Student: The target is a head-tail joining protein, with this sequence: MILMAANFKPSDFSRKVELGSPQSHKTGAGINITSFVPAYSLHFKQQKRTLTQQYTLVGTRLDNSITVIVRHDVRNASQQQARIDGIVYDISDISPDDSNDAIRYDYLTLVKTTKGA

The starting binder is a nanobody: QVQLVESGGGLVQAGGSLRLSCAASGFTSSIRAMAWFRRAPGKEREFVAAIYTIYGVTFYTDSVKGRFTISRDHAKNTVSLQMNSLRPEDTAVYYCAAAPDRAYYDPPERYAYWGQGTRVTVSA

This is the structural model for those sequences.
């Protein structure tokens, strides 16, 4: 097996996801706030779920999650959050592409950041 | 579902070393992050170190960087904390923790599973 290209078209990766981490800082009033701090952006494809796949997630912590596919980047594994179109997600899981392909991908499971805690 | 058992605590002189171990059992394939926290007398739990099980990326609180090393033995489902150049302020009960997701490695409330703790005492 020398090279197996993924069956993705360049147009499938037209949208961008920002990857980064939360950072806490104080306001002028002395209140601590936590906000998303982007480190870099990657083009992504959202992996669609079948209705059956989505049904298996109902009632779990992944009920409202999405999976996005990005090219492999050594920095991905250390990031905690992602932002797409102004919406911040926690990176709950990363599944590596274990192939020996020349182009490798990471599959990121994103869950909307919840208020409080 | 997941049980964590710490070992390796004890009494050590300042400047010395200790190695803590945490053995995970049960449904361990779901674990995405493992961490060490500590609680000094009269203080709240504080983050010490974490490791993500995918790609093995590690994180440390500033006060232990360069002195402590977290590592994972995947074959044995064991996470270790090598503690070198120990100081009296490292005295605490050390807790192993594990989580099924990897977001926010440092807040204790993000960890679903906890060990009973192992005491480390560093004498001056």
């Amino acid at each position: 097996m020398i090279l197996m290209a993924a069956n993705f078209k360049p147009s499938d990766f037209s949208r961008k996801v920002e990857l980064g981490s939360p950072q806490s800082h104080k306001t002028g009033a002395g209140i601590n706030i936590t906000s998303f701090v982007p480190a870099y952006s990657l083009h992504f494809k959202q992996q669609k779920r079948t209705l059956t796949q989505q049904y298996t997630l109902v009632g779990t912590r992944l009920d409202n999650s999405i999976t996005v596919i990005v090219r492999h980047d050594v920095r991905n594994a250390s990031q905690q959050q992602a932002r797409i179109d102004g919406i911040v997600y926690d990176i709950s899981d990363i599944s590596p592409d274990d192939s020996n392909d020349a182009i490798r991908y990471d599959y990121l499971t994103l869950v909307k950041t919840t208020k409080g805690a | 579902q997941v049980q964590l058992v710490e070992s390796g605590g004890g009494l050590v002189q300042a400047g010395g070393s200790l190695r803590l171990s945490c053995a995970a059992s049960g449904f361990t394939s779901s674990i995405r992050a493992m961490a060490w926290f500590r609680r000094a007398p009269g203080k709240e739990r504080e983050f010490v170190a974490a490791i993500y099980t995918i790609y093995g990326v590690t994180f440390y609180t500033d006060s232990v960087k360069g002195r402590f090393t977290i590592s994972r033995d995947h074959a044995k489902n064991t996470v270790s904390l090598q503690m070198n150049s120990l100081r009296p302020e490292d005295t605490a009960v050390y807790y192993c923790a594990a989580a099924p997701d990897r977001a926010y490695y440092d807040p204790p409330e993000r960890y679903a599973y906890w060990g009973q703790g192992t005491r480390v005492t560093v004498s001056a």

How does it sit on the target?

Tutor: All structures and binding effects here are computed predictions, not laboratory measurements. Numbering runs sequentially along each chain, without an antibody scheme.

In the binder's CDR3 loop, Arg102 lies along the target strand from Ser92 to Ile94, while Tyr104 meets target Pro22, Gln81 and Asp90. In CDR2, Ile54, Tyr55, Val57 and Phe59 cover a patch including target Ala77, Ser78 and Pro96. Binder Arg32 and Arg110 form salt bridges with target Asp93 and Asp90, respectively.

Student: Call the best design so far the parent sequence. Can the R102H design out-bind it?

Tutor: No, it is predicted to fall short. Binder Arg102 hydrogen-bonds to the backbone of target Ala77 and Gln79, and pairs its own backbone with target Ser92. With histidine, no reliable pose emerges. The shorter side chain probably cannot span that site.

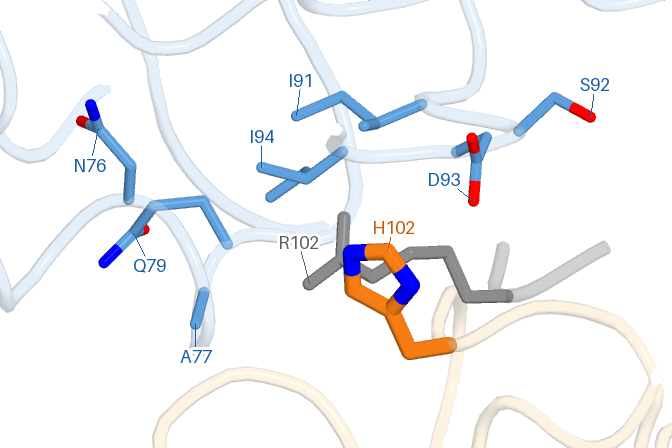
R102H beside target Ala77, Gln79 and Ser92, with the old side chain gray, the new one orange and target residues blue. These views use one predicted model apiece and draw its polar contacts as dashes; only those that persist from model to model count as bonds in the text.

Student: Does the binder bind the target better with Y105L?

Tutor: No, worse, by prediction. Binder Tyr105 rests against target Gln80, and the leucine design has no dependable placement. A flat ring may suit the glutamine's planar amide better than a branched side chain does.

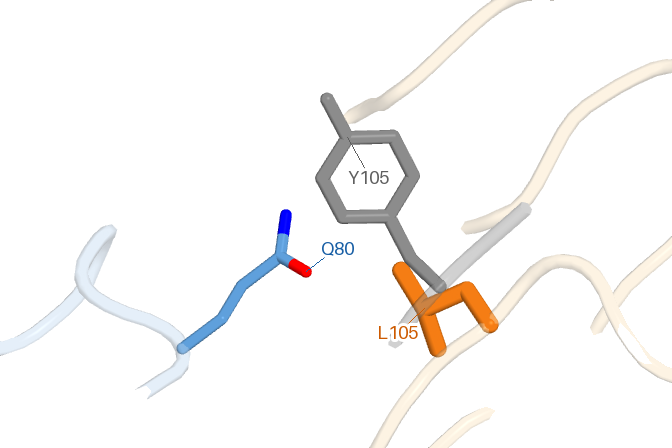
Y105L beside target Gln80.

Student: Would Y52W/F59L/Y104A be a stronger or a weaker candidate for binding?

Tutor: Weaker, the prediction suggests. In the parent sequence, Tyr52 grazes target Ala77 and Gln80, Phe59 leans on target Ser78, and Tyr104 hydrogen-bonds to target Gln81. Alanine cannot keep that side-chain bond, but the new pose is uncertain and no single edit can be blamed.

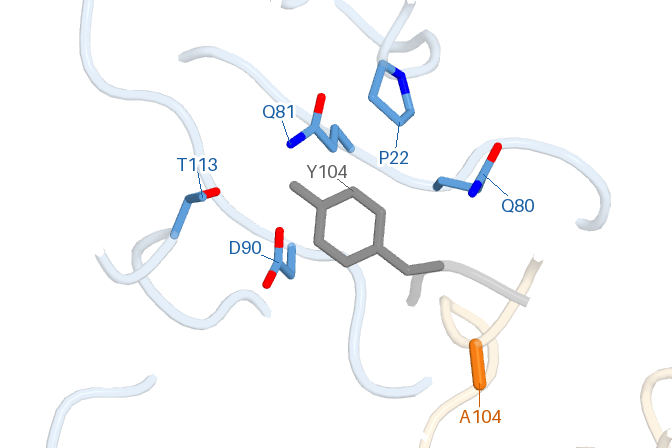
Y104A, laid onto the earlier design's pose, near target Pro22, Gln81 and Asp90.

Student: How does R32K/P100Q/R110Y alter the interaction?

Tutor: The predicted interaction is enhanced, and this becomes the parent sequence. Binder Lys32 keeps the salt bridge to target Asp93. Binder Pro100's backbone hydrogen bond to target Arg61 goes, as does Arg110's salt bridge, and neither replacement makes a lasting contact. Elsewhere, binder Arg102 gains a hydrogen bond to the backbone of target Ile91, while binder Tyr55 leaves target Ile94. CDR3 may settle more favorably, though the edited residues' own contacts don't explain the gain.

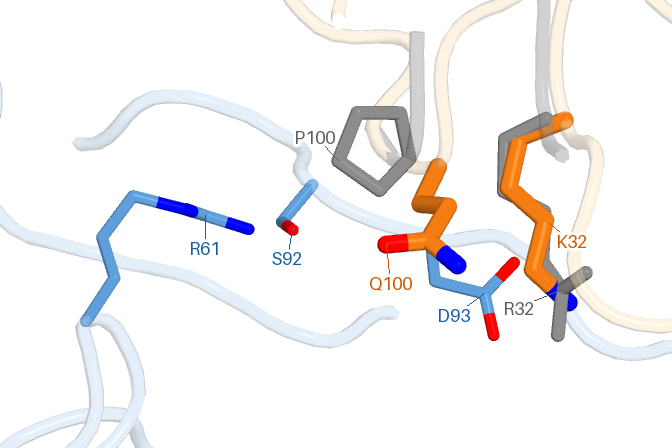
R32K and P100Q with target Arg61, Ser92 and Asp93.

Student: Can the Q100P design out-bind this parent sequence?

Tutor: No, it is computed to fall far short. Binder Gln100 has no stable contact to lose, yet restoring proline leaves the complex unresolved. Proline restricts the backbone, so loop shape may be the cause. The starting design accommodates it, which suggests the cost depends on the accompanying residues.

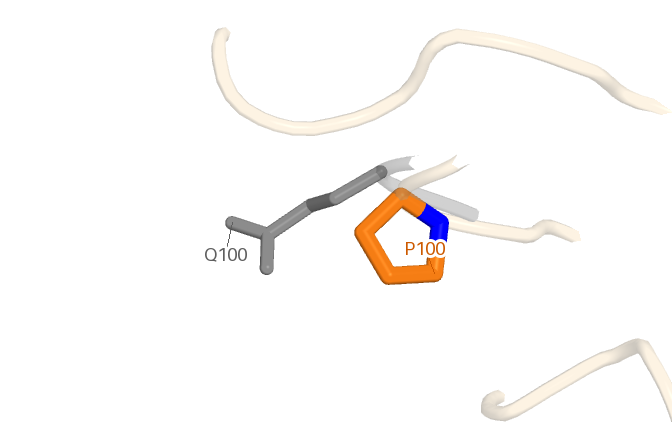
Q100P, with no target residue close enough to be drawn.

Student: Does this parent sequence bind better with Y105L?

Tutor: No, predicted binding is far worse. Binder Tyr105 still lies against target Gln80, and without its ring the binder again finds no convincing position.

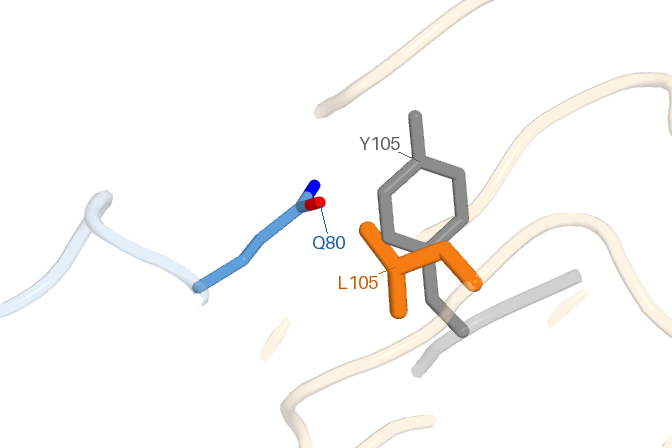
Y105L next to target Gln80.

Student: Would Y104T make a stronger or a weaker candidate?

Tutor: Much weaker, it seems from the modelling. Binder Tyr104 now hydrogen-bonds to target Gln81 and Asp90 and presses against the latter. Threonine also has a hydroxyl, but probably holds it too near the backbone to reach them. Its pose is uncertain.

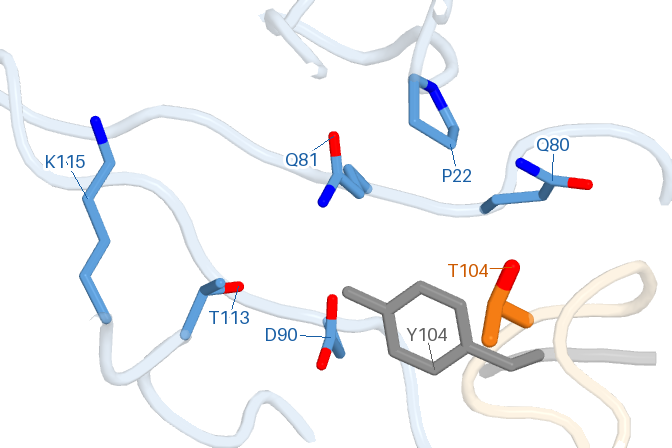
Y104T near target Pro22, Gln81 and Asp90.

Student: What does Y55F/Y104R/Y110I do to the interaction?

Tutor: It greatly diminishes the computed interaction, leaving no trustworthy pose. Binder Tyr55 hydrogen-bonds to target His72 and Asp106, and phenylalanine lacks its hydroxyl. Binder Arg104 puts a flexible, charged chain where a ring meets target Asp90, while binder Tyr110 has no persistent contact to give up. These effects can't be separated.

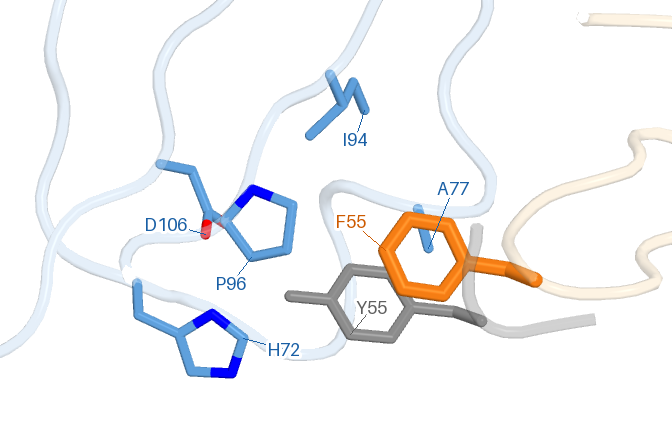
Y55F among target His72, Ala77, Pro96 and Asp106.

Student: Can Y55F/V57L/R102L out-bind the parent sequence?

Tutor: No, it is expected to fall far short. Besides removing that hydroxyl, it enlarges binder Val57, which sits against Ala77 and Ser78 in a target helix. Binder Leu102 also cannot supply arginine's side-chain hydrogen bonds to the target backbone. The design cannot be placed reliably, and any of these edits could contribute.

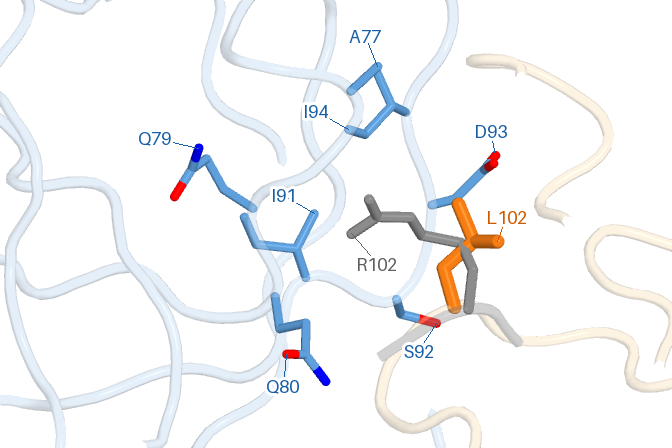
R102L, laid onto the earlier design's pose, near target Ala77, Gln79 and Ile91.

Student: Is binding better with Y104N?

Tutor: No, it is modelled as far worse, with no settled arrangement. Asparagine can form hydrogen bonds, but lacks the reach and flat ring that binder Tyr104 offers target Gln81 and Asp90. Polarity alone seems insufficient.

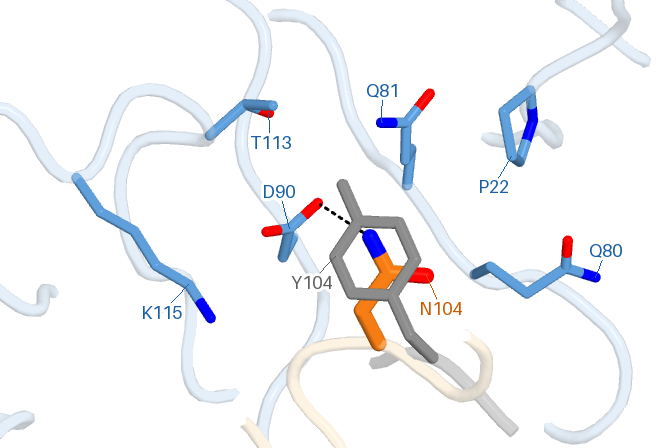
Y104N near target Pro22, Gln81 and Asp90.

Student: Would P107R be a stronger or a weaker candidate?

Tutor: Stronger, by prediction, so the edit joins the parent sequence. Binder Pro107 makes no consistent contact, whereas arginine brushes Pro22, Ser24 and Thr34 on the target's strands. Such light contact is a thin explanation, and releasing proline's constraint on the loop may also help.

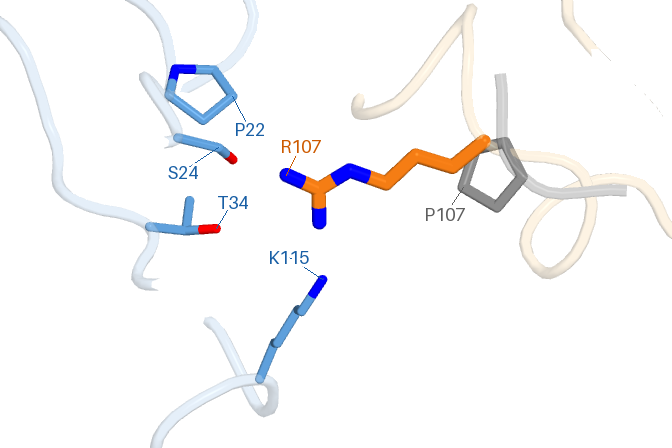
P107R with target Pro22, Ser24 and Thr34.

Student: How does Y105L alter the interaction with binder Arg107 in place?

Tutor: The predicted interaction is sharply diminished. Replacing the ring that meets target Gln80 again leaves the pose in doubt, so the nearby arginine apparently does not compensate.

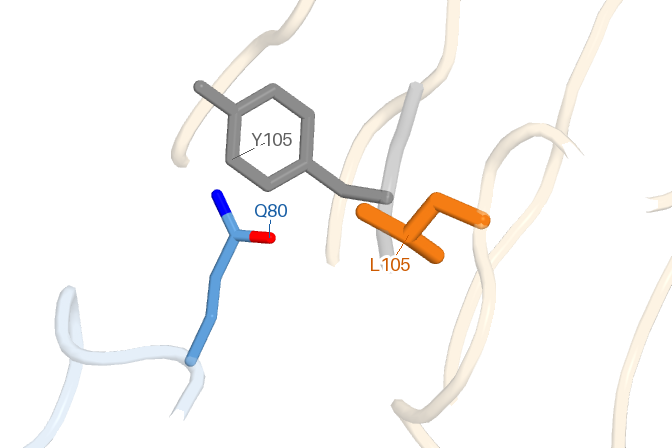
Y105L and target Gln80.

Student: Can the Y104H design out-bind the parent sequence?

Tutor: Yes, it is predicted to, and the edit is carried forward. Binder His104 keeps tyrosine's packing against target Pro22 and its hydrogen bond to target Asp90, while giving up the packing against Asp90 and the bond to target Gln81. That bond thus appears dispensable. Given the threonine and asparagine results, I infer that a hydrogen-bonding aromatic ring suits this site, though the contacts don't show why histidine beats tyrosine.

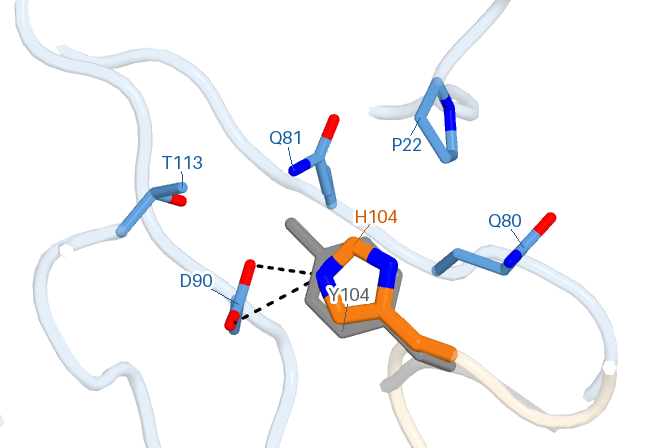
Y104H near target Pro22, Gln81 and Asp90.

Student: Does the binder bind better with A103H?

Tutor: No, computed binding is far worse. Binder Ala103 tucks against target Asp90 and makes a backbone hydrogen bond to target Gln80. Histidine yields no credible pose, perhaps because its bulk prevents so close an approach.

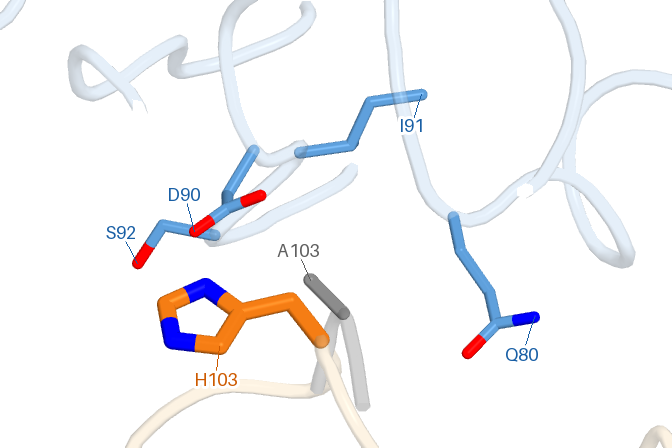
A103H among target Gln80, Asp90, Ile91 and Ser92.

Student: Would R102K be a stronger or a weaker candidate?

Tutor: Much weaker, the modelling suggests. Binder Lys102 keeps the hydrogen bonds to the backbone of target Ala77, Gln79 and Ser92, but loses the one to Ile91 and the packing against Ser92 and Asp93. The binder shifts, parting its Gln100 from target Arg61 and its Tyr110 from target Lys115. Binder Asp101 also leaves the like-charged target Asp90, apparently too little relief to compensate. Positive charge alone seems unable to replace arginine's broad, flat hydrogen-bonding tip.

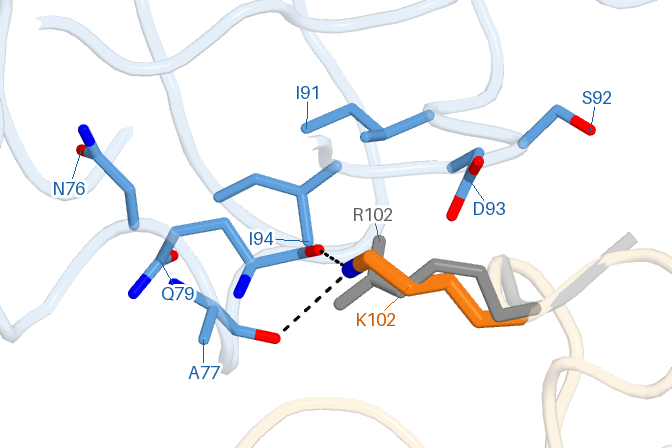
R102K beside target Ala77, Gln79 and Ile91 through Ile94.

Student: Which design is best overall?

Tutor: The one carrying R32K/P100Q/Y104H/P107R/R110Y, predicted to bind far better than the start, with a confidently modelled interface: QVQLVESGGGLVQAGGSLRLSCAASGFTSSIKAMAWFRRAPGKEREFVAAIYTIYGVTFYTDSVKGRFTISRDHAKNTVSLQMNSLRPEDTAVYYCAAAQDRAHYDRPEYYAYWGQGTRVTVSA

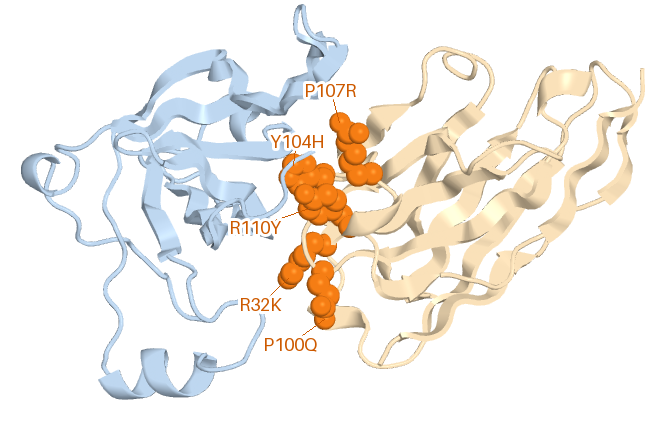
The whole final complex, with the target pale blue, the binder pale orange and side chains that differ from the start as orange spheres.

Student: What does this target want from a binder?

Tutor: The predictions favor a CDR3 fitted closely against target Gln80 and the strand from Asp90 to Ile94. Binder positions 102 to 105 appear to carry the interface: arginine at 102 to bond with the target backbone, a small alanine at 103, a hydrogen-bonding ring at 104, preferably histidine, and tyrosine at 105 against target Gln80.

Around that core, they favor binder Gln100 and Arg107 over prolines, and in the best design Gln100 reaches target Arg61. That design also has binder Lys32 paired with target Asp93, binder Tyr110 against target Lys115, and hydrophobic and aromatic CDR2 residues over target Ala77, Ser78 and Pro96, though no edit tests these individually.

The predictions argue against replacing binder Arg102, even with lysine, and against a bulky histidine at 103, short polar side chains at 104 or leucine at 105.